# Side-chain requirements for an antibody Fv against a DRBM domain

A site that mixes aromatic rings with charged and amide side chains asks a binder to cover nonpolar surface without depriving the neighbouring polar groups of water or hydrogen-bond partners. The site considered here spans helices, strands and a loop of a DRBM domain-containing protein from Suillineae, whose sequence may represent a single domain. All structures and effects described are model predictions, untested by experiment.

Target: MPPSEHYRMGLNNLLQRRYGAGAANHLRWESFRTGTDHFPTWTFIAYVDGFEYGRGCGRDQGTAKEVAAEGTLSQLRRQWGHLF

Starting Fv: VH: EVQLQQSGPELVQPGASVKISCKTSGYSASEDPIHWVKQSHGKSLEWIGGILYLLGITSYKQSFKDKATLTVDKSSSTAYMELNSLTSEDSAVYYCATSLLAYWGQGTLVTVSA VL: DILLTQSPAILSVSPGERVSFSCRASQSVSKSLHWFQQRINGSPRLLIEYATTLQSGIPSRFSGSGSGTDFTLTINSVESEDIADYYCQQRYRSVSTFGSGTKLEIK

Computed backbone of the complex, before any changes:
């Protein structure tokens, strides 16, 4: 079952808690597509303060982005979990 | 107070390697990012790469992937950059910096000469 | 790579004057544009983060503005200690880049 927008919301909430106003400036997305028009594979990469924290693949952009957000959220919790 | 103390100047021969140290205090080099920046004489600043040791993440500008190697010694809170196969184009001042480039070391001059 | 063009290369002003430094990006960097000061024989020093956010310990005479491709650093009233090179940096793309710099001189 593909992820919902749950992880993106969790990621944005964590960044807001960490940075307050302007938190969106600290998260940057890159994306690209491979495969064919009929059978595409989307890849999303999340960068937090210039580092790749997560990436994900899927047949559509939303699925790929949720996978990337899940990994990113997990890594940020490892780094910042003691602060909250 | 955050401080980054870099190793002293290096005069090296072409083809050699050099390892520059960056000892941090008031900032954990193993838990938070360390970035490295090159500044050649008369030229701008050039980002080399960064390391986030805690998460096992190292990122390099493509042109530096085969030139630079970034490491961290957790126990001493010291970051290192090794430059290999040195040529005259590698002569520069090299800086280490904290997350978001907020604090910088004093720089390490590397001179590659015959 | 995103090219940052700084102009002019040299600014020469009298103490107390207002000066502005220009940085133009080859493509939009949103607000991910940051300003640094480097005095002679010194390390770079972060002045402004995300186009407009003044860093702790930086005098209030410094300010930043802009978004997208056109950015400005302003010193409201130049002091002799402001003699330095000034650089812009983008962190919008994973590969960060710096501008070529603008030298500030005092007449």
């Amino acid at each position: 079952m593909p992820p919902s927008e749950h992880y993106r919301m969790g990621l944005n909430n964590l960044l807001q808690r960490r940075y307050g106003a302007g938190a969106a400036n600290h998260l940057r997305w890159e994306s690209f597509r491979t495969g064919t028009d009929h059978f595409p594979t989307w890849t999303f990469i999340a960068y937090v303060d210039g580092f790749e924290y997560g990436r994900g693949c899927g047949r559509d952009q939303g699925t790929a982005k949720e996978v990337a957000a899940e990994g990113t959220l997990s890594q940020l919790r490892r780094q910042w979990g003691h602060l909250f | 107070e955050v401080q980054l103390q870099q190793s002293g100047p290096e005069l090296v021969q072409p083809g050699a390697s050099v390892k520059i140290s960056c000892k941090t205090s008031g900032y954990s080099a193993s838990e938070d990012p360390i970035h490295w920046v090159k500044q050649s004489h008369g030229k701008s600043l050039e980002w080399i790469g960064g390391i986030l040791y805690l998460l096992g993440i190292t990122s390099y500008k493509q042109s530096f992937k085969d030139k630079a190697t970034l490491t961290v010694d957790k126990s001493s809170s010291t970051a290192y950059m090794e430059l290999n196969s040195l040529t005259s184009e590698d002569s520069a001042v090299y800086y280490c910096a904290t997350s978001l480039l907020a604090y910088w070391g004093q720089g390490t001059l590397v001179t590659v000469s015959a | 790579d995103i090219l940052l063009t700084q102009s002019p290369a040299i600014l020469s002003v009298s103490p107390g004057e207002r000066v502005s430094f220009s940085c133009r990006a080859s493509q939009s960097v949103s607000k991910s544009l940051h300003w640094f000061q480097q005095r002679i024989n010194g390390s770079p020093r972060l002045l402004i983060e995300y186009a407009t956010t003044l860093q702790s310990g930086i005098p209030s005479r410094f300010s930043g503005s802009g978004s997208g491709t056109d950015f400005t650093l302003t010193i409201n009233s130049v002091e002799s200690e402001d003699i330095a090179d000034y650089y812009c940096q983008q962190r919008y793309r994973s590969v960060s880049t710096f501008g070529s710099g603008t030298k500030l001189e005092i007449k």

Numbering is sequential along each chain and follows no antibody scheme. Binder residues carry the prefix VH or VL; unprefixed residues belong to the target. Each mutant is made from, and compared with, the best design so far, called the template.

## The heavy-chain pocket around F51

In the starting complex, several VH side chains surround target F51. One of them, VH P33 in CDR-H1, is the site of the mutation VH P33N. For this variant, the predicted affinity declines. The asparagine still lies against F51, while VH S59 gains contact with the ring and VH I57 loses it. A flexible amide may suit this surface less well than a rigid, nonpolar proline, at least in this background.

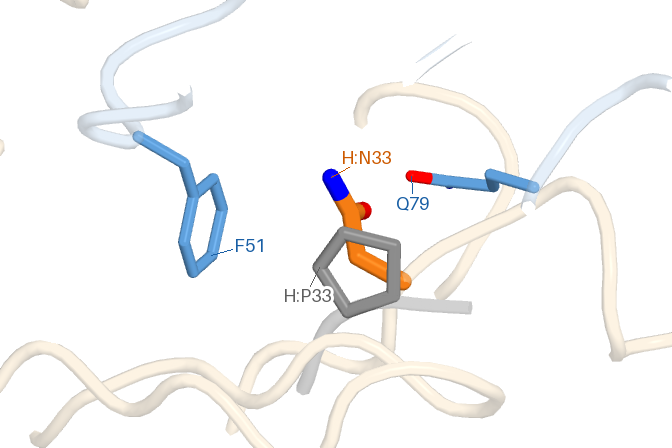
VH P33N beside target F51 and Q79, with the old side chain gray, the new one orange and target residues blue. Here and below, any dashes link polar atoms that lie close in one sampled model; only those that persist from model to model count as bonds in the text.

VH L52N alters a CDR-H2 leucine that rests on both F51 and Y53. Predicted binding is worse than that of the template. The asparagine keeps F51 but trades packing on Y53 for a hydrogen bond, and VH E31 gains a hydrogen bond to H82. These polar contacts apparently do not repay the loss of hydrocarbon against the two rings.

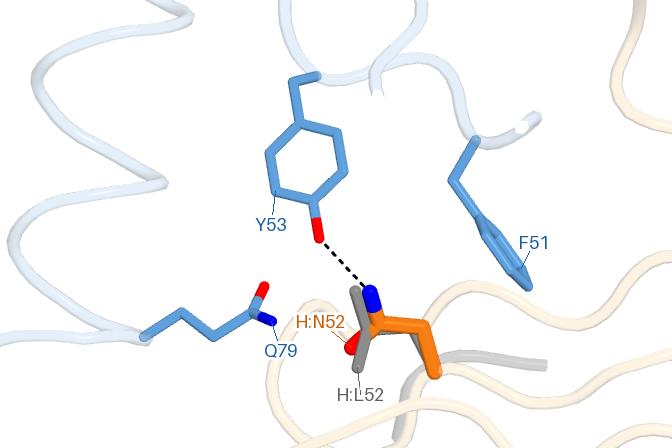
VH L52N with target F51, Y53 and Q79.

VH P33Q replaces the proline on F51 with a longer amide. This mutant underperforms the template in the model. Glutamine touches F51, and contact with that ring again passes from VH I57 to VH S59; VH L55 also loses Y53. The substitution seems to unsettle the neighbouring hydrophobic packing.

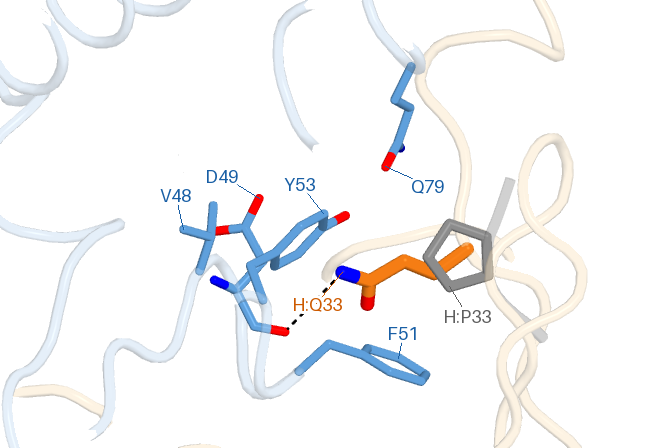
VH P33Q with target V48, D49, F51, Y53 and Q79.

VH L52V shortens the leucine on F51 and Y53 by one carbon. The predicted effect on affinity is beneficial, and the mutant becomes the template. Valine retains both rings, while VH E31 gains backbone hydrogen bonds to Q79 and W80 and packs against L83. A compact nonpolar residue may let CDR-H1 settle against the target helix without sacrificing the aromatic contacts.

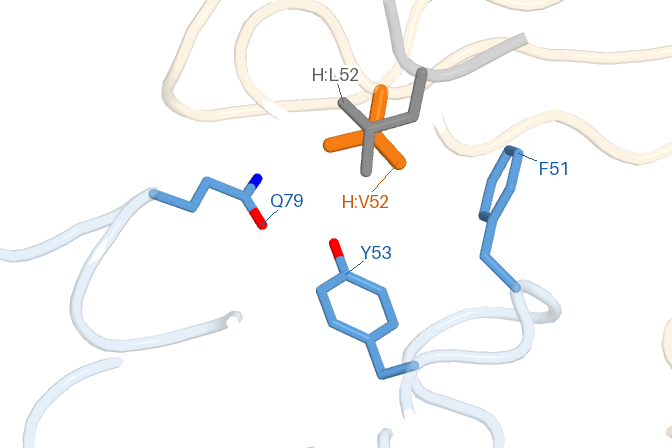
VH L52V with target F51, Y53 and Q79.

## CDR-H2 and the light-chain contacts

VH G50R and VL Y50M are introduced together. The glycine only grazes F51, and the tyrosine, in CDR-L2, lies against N25. Predicted affinity falls sharply. The model cannot place this mutant reliably on the target, so no new contacts can be assigned. Crowding by the arginine and loss of the tyrosine ring are both plausible causes.

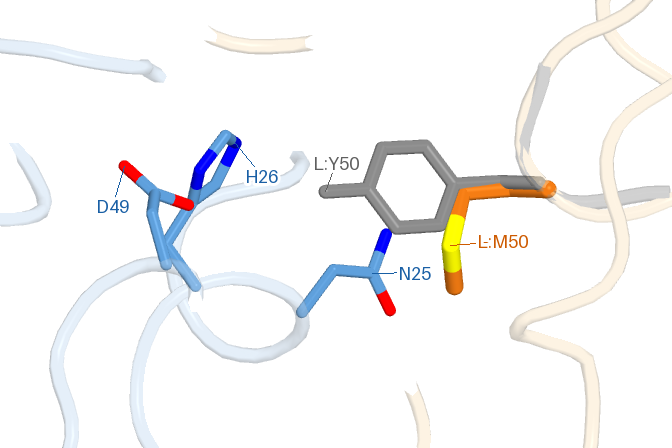
VL Y50M near target N25, H26 and D49, with the mutant superimposed on the template's pose.

VH I51R changes an isoleucine that makes only marginal contact with F51. Modelled binding is better than that of the template, and the mutation is carried forward. The arginine is just as peripheral, and VH E31 loses its packing on L83. The contacts do not explain the gain, which may arise indirectly through the conformation of CDR-H2.

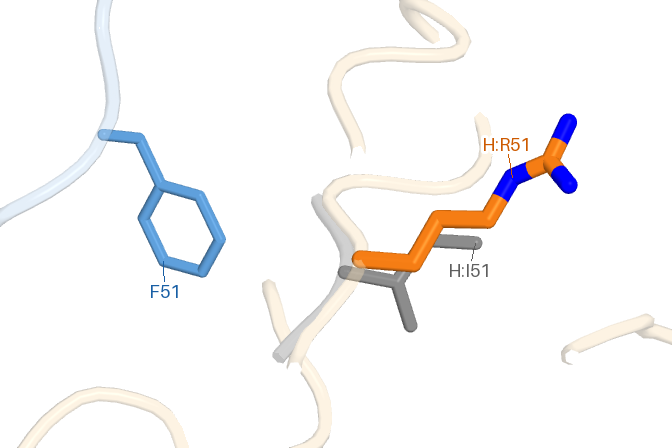
VH I51R with target F51.

VH I57Y puts an aromatic ring in place of an isoleucine that now packs on F51 and Y53. The mutant is predicted to bind less well than the template. Tyrosine merely brushes F51 and E52, while VH L55 loses R78 and VH S59 loses F51. The larger ring probably cannot fit where the branched aliphatic chain sits.

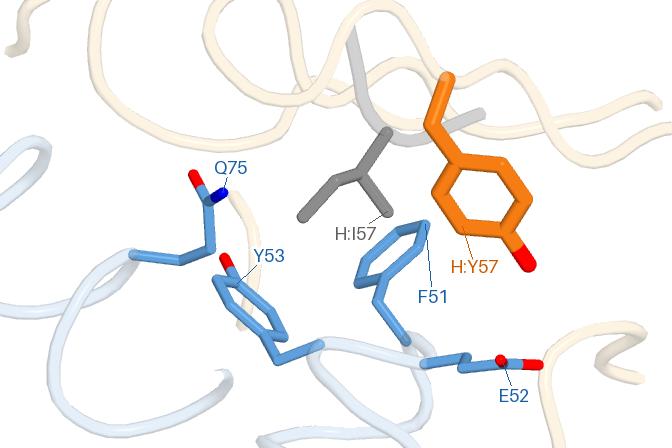
VH I57Y with target F51, E52, Y53 and Q75.

VH R51M removes the charge from the recently added arginine, which scarcely reaches F51. No effect on affinity is expected, and the template keeps arginine. Methionine is equally remote from the ring; VH L54 gains a backbone hydrogen bond to R78, and VH E31 loses its contacts with H82. Positive charge thus seems unnecessary here. What both residues offer over isoleucine may be a flexible chain without β-branching.

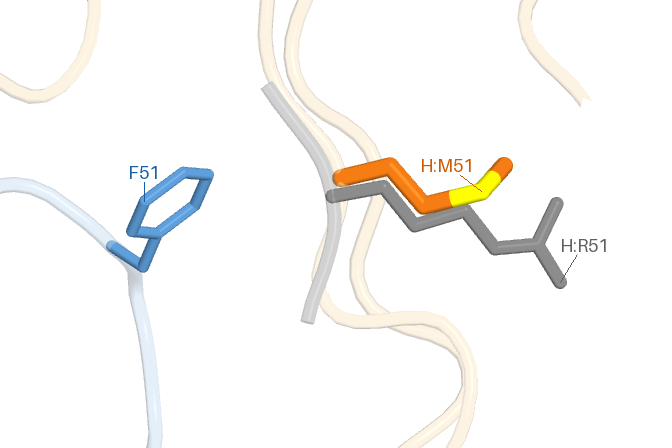
VH R51M with target F51.

VH L55I is paired with VL Y92R. The leucine packs against Y53, Q75 and R78, and the tyrosine, in CDR-L3, lies on R28 and forms a backbone hydrogen bond with it. For this pair, the predicted affinity declines. Isoleucine keeps the leucine's partners and adds Q79. Arginine preserves the R28 contacts and forms a salt bridge with E30, but also brings its positive charge close to that of R28. VH E31 loses H82. Repulsion or a poorer fit of isoleucine could outweigh the added contacts.

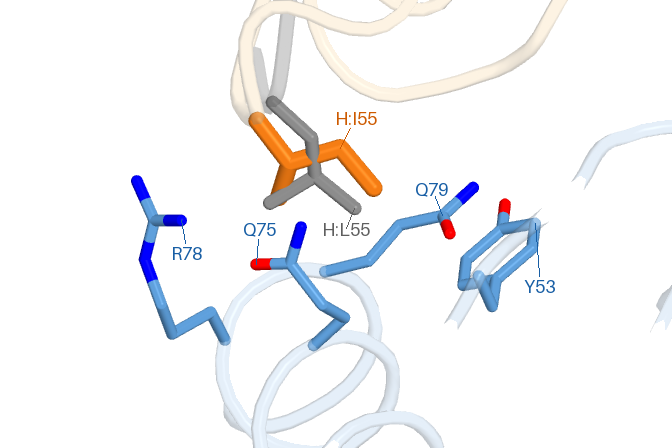
VH L55I with target Y53, Q75, R78 and Q79.

VH L55F and VL Y92I change the same leucine, on Y53, Q75 and R78, and the same tyrosine, on R28. Predicted binding is far worse than that of the template. Phenylalanine touches the same three residues plus Q79, while isoleucine packs on R28 without the backbone hydrogen bond. Both pairs that replace VH L55 reach an extra residue yet fare worse, suggesting that shape matters more than reach, although neither isolates this position.

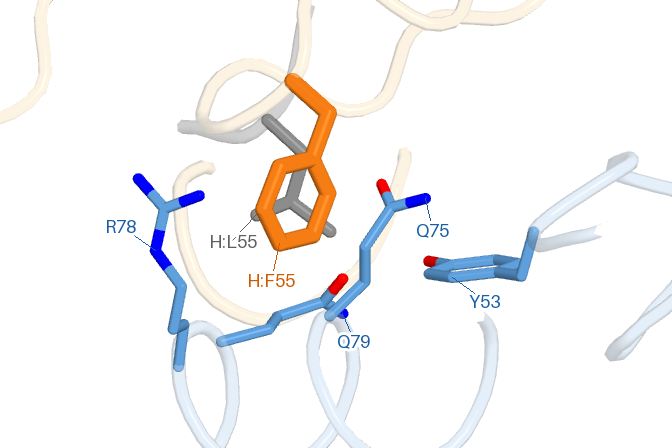
VH L55F with target Y53, Q75, R78 and Q79.

VL Y50V is combined with VL S94V. In the template, the tyrosine packs on N25 and H26 and hydrogen-bonds to H26 and D49; the serine touches Y47 and forms a backbone-to-backbone hydrogen bond with G50. The mutant falls far short of the template in predicted binding. VL V50 retains only N25, and VL V94 only Y47. Valine has neither the reach nor the hydroxyl of tyrosine, a likely handicap on this polar patch, though the second mutation may contribute.

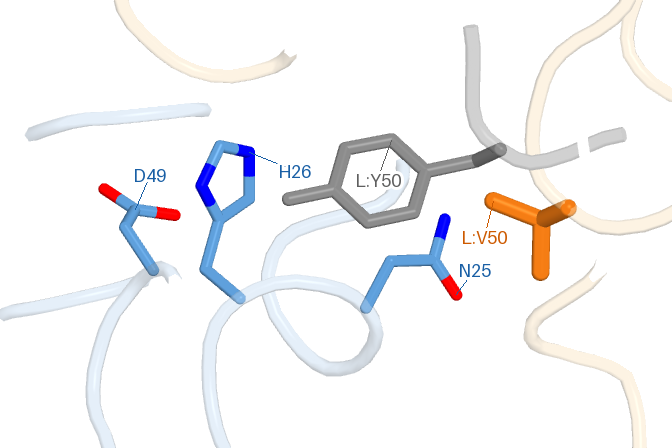
VL Y50V with target N25, H26 and D49.

## CDR-H1 and the rim of the site

VH E31F is introduced together with VH P33N. The glutamate has a backbone hydrogen bond to Q79 and both packs against and hydrogen-bonds to H82; the proline rests on F51. The computed effect on affinity is beneficial, and both mutations enter the template. Phenylalanine packs on W80 and L83, with backbone hydrogen bonds to Q79 and W80. Asparagine keeps F51, while VH S59 loses that ring and VH L100 loses H26. Covering the hydrophobic end of the helix is a plausible source of the gain, since VH P33N alone was unfavorable. That comparison used an earlier template, however, and VH E31F is not tested alone.

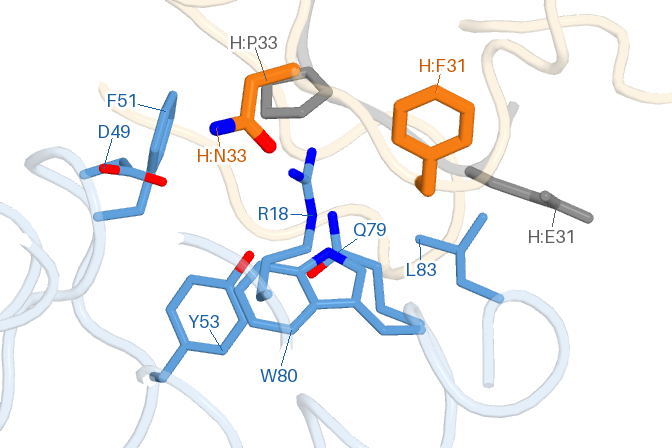
VH E31F and VH P33N with target R18, D49, F51, Y53, Q79, W80 and L83, with the previous binder superimposed on the new pose.

VL S94Y enlarges the serine that touches Y47 and pairs its backbone with G50. For this variant, predicted affinity holds steady, and serine is retained. Tyrosine instead packs on G50 and hydrogen-bonds to the backbone of D49, and VH S59 regains F51. One set of contacts seems to substitute for the other, so the backbone bond to G50 appears replaceable.

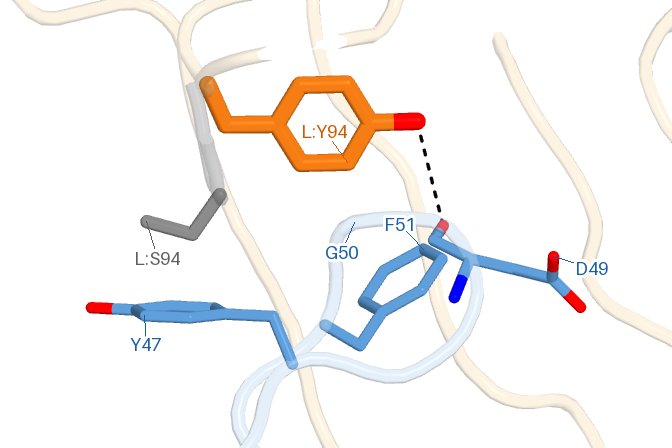
VL S94Y with target Y47, D49, G50 and F51.

VH N33G removes the side chain that lies against F51. Modelled binding is worse than that of the template. Glycine makes no stable target contact, although VH D32 and VH L55 gain backbone hydrogen bonds to Q79 and VH V52 packs against it. A gap beside F51, or a more flexible loop, probably costs more than these contacts return.

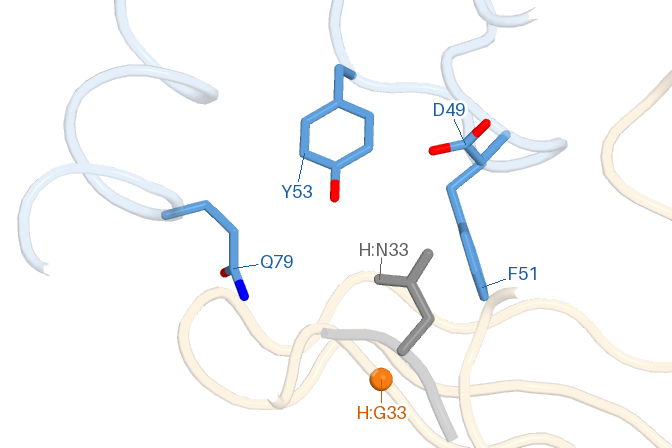
VH N33G with target D49, F51, Y53 and Q79.

VH L54P accompanies VL Y92S. The leucine only skims R78 and Q79, whereas the tyrosine packs on R28 and holds it by a backbone hydrogen bond. The mutant matches the template in predicted binding and is not adopted. Proline packs on Q79, and serine hardly reaches R28 or Y47. VL Y50 gains a hydrogen bond to D49 and VH S59 contacts F51, but VH F31 loses L83 and its bond to W80, and VL S94 loses Y47. Either the VL Y92 contacts are dispensable or the gains offset their loss.

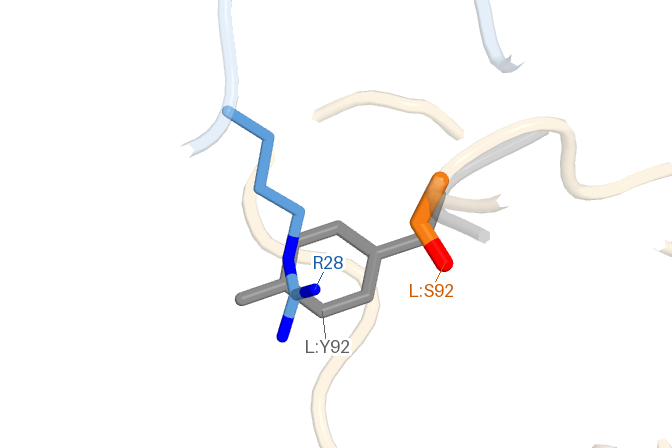
VL Y92S with target R28.

VH F31I and VH N33S alter the phenylalanine on W80 and L83 and the asparagine on F51. No change in affinity is expected, and the template stands. Isoleucine reproduces both the packing and the backbone hydrogen bonds to Q79 and W80. Serine still reaches F51, as now does VH S59. This suggests that VH position 31 needs hydrophobic bulk but not necessarily a ring.

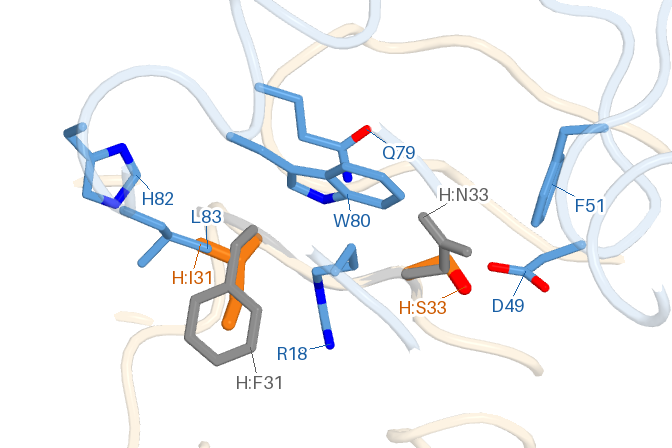
VH F31I and VH N33S with target R18, D49, F51, Q79, W80, H82 and L83.

## The aromatic pair and the R28 strand

VH V52E is paired with VL Y92F. The valine sits on F51 and Y53, and the tyrosine packs on R28 with a backbone hydrogen bond. Predicted affinity drops steeply. No reliable binding pose emerges. Burying a carboxylate against two aromatic rings is the more likely cause, given that the other mutation removes only a hydroxyl, but the two are not separated.

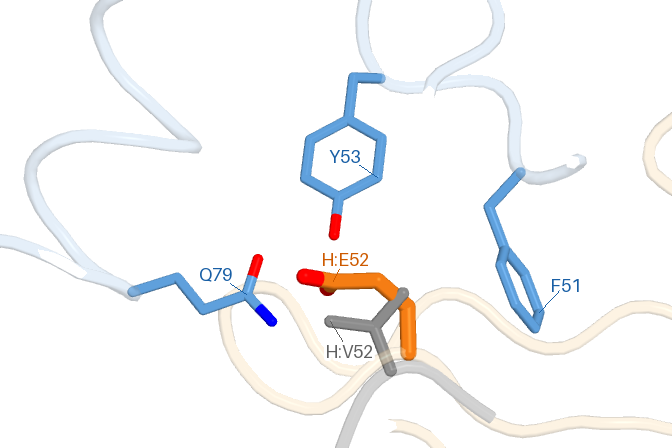
VH V52E near target F51, Y53 and Q79, with the mutant superimposed on the template's pose.

VH V52I and VL R93T change the valine on F51 and Y53 and an arginine that forms a salt bridge with E30 while lying near the like-charged R28. Predicted binding is on par with that of the template, which is kept. Isoleucine holds both rings and adds Q79; threonine has only glancing contact with R28 and G50. The lost attraction and relieved repulsion may cancel. Isoleucine shares valine's β-branching, which could be what suits VH position 52.

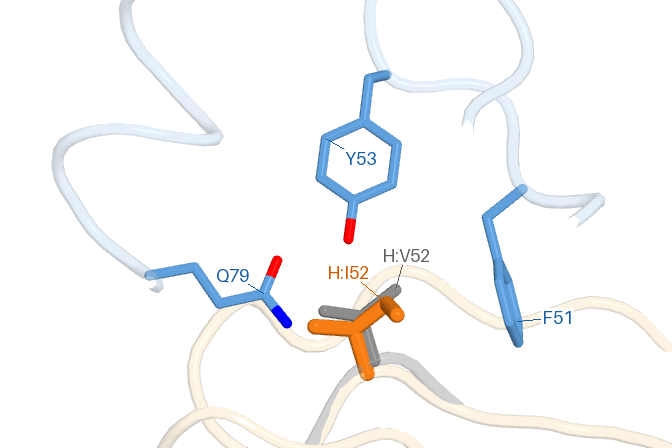
VH V52I with target F51, Y53 and Q79.

## The resulting interface

The best design carries VH E31F, P33N, I51R and L52V, with VL unchanged. It is predicted to bind far better than the starting Fv, and its interface is modelled with confidence.

Final Fv: VH: EVQLQQSGPELVQPGASVKISCKTSGYSASFDNIHWVKQSHGKSLEWIGGRVYLLGITSYKQSFKDKATLTVDKSSSTAYMELNSLTSEDSAVYYCATSLLAYWGQGTLVTVSA VL: DILLTQSPAILSVSPGERVSFSCRASQSVSKSLHWFQQRINGSPRLLIEYATTLQSGIPSRFSGSGSGTDFTLTINSVESEDIADYYCQQRYRSVSTFGSGTKLEIK

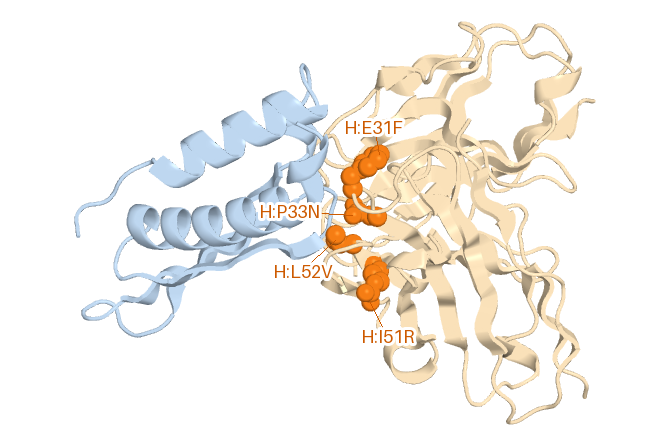
The whole final complex, with the target pale blue, the binder pale orange and side chains that differ from the start as orange spheres.

The predictions favor close aliphatic packing on target F51 and Y53, with valine or perhaps isoleucine at VH 52 and isoleucine at VH 57. VH H35 also lies on F51, and VH L100 on D49, but neither is varied. VH 33 fares better with a side chain than as glycine, although asparagine is not shown to improve on proline. Along the helix, the favored designs keep leucine at VH 55 and place phenylalanine or isoleucine at VH 31, over W80 and L83. At VH 51, which hardly meets the target, arginine and methionine serve equally.

On the polar side, the predictions favor keeping VL Y50 against N25 and H26, though it is only ever replaced in pairs. VL positions 92 to 94 tolerate some substitutions, and an added salt bridge to E30 does not ensure a gain when it brings positive charge near R28. The modelled results argue against polar or charged residues at VH 52, tyrosine at VH 57 and, less certainly, a large residue at VH 50 or any replacement of VH L55.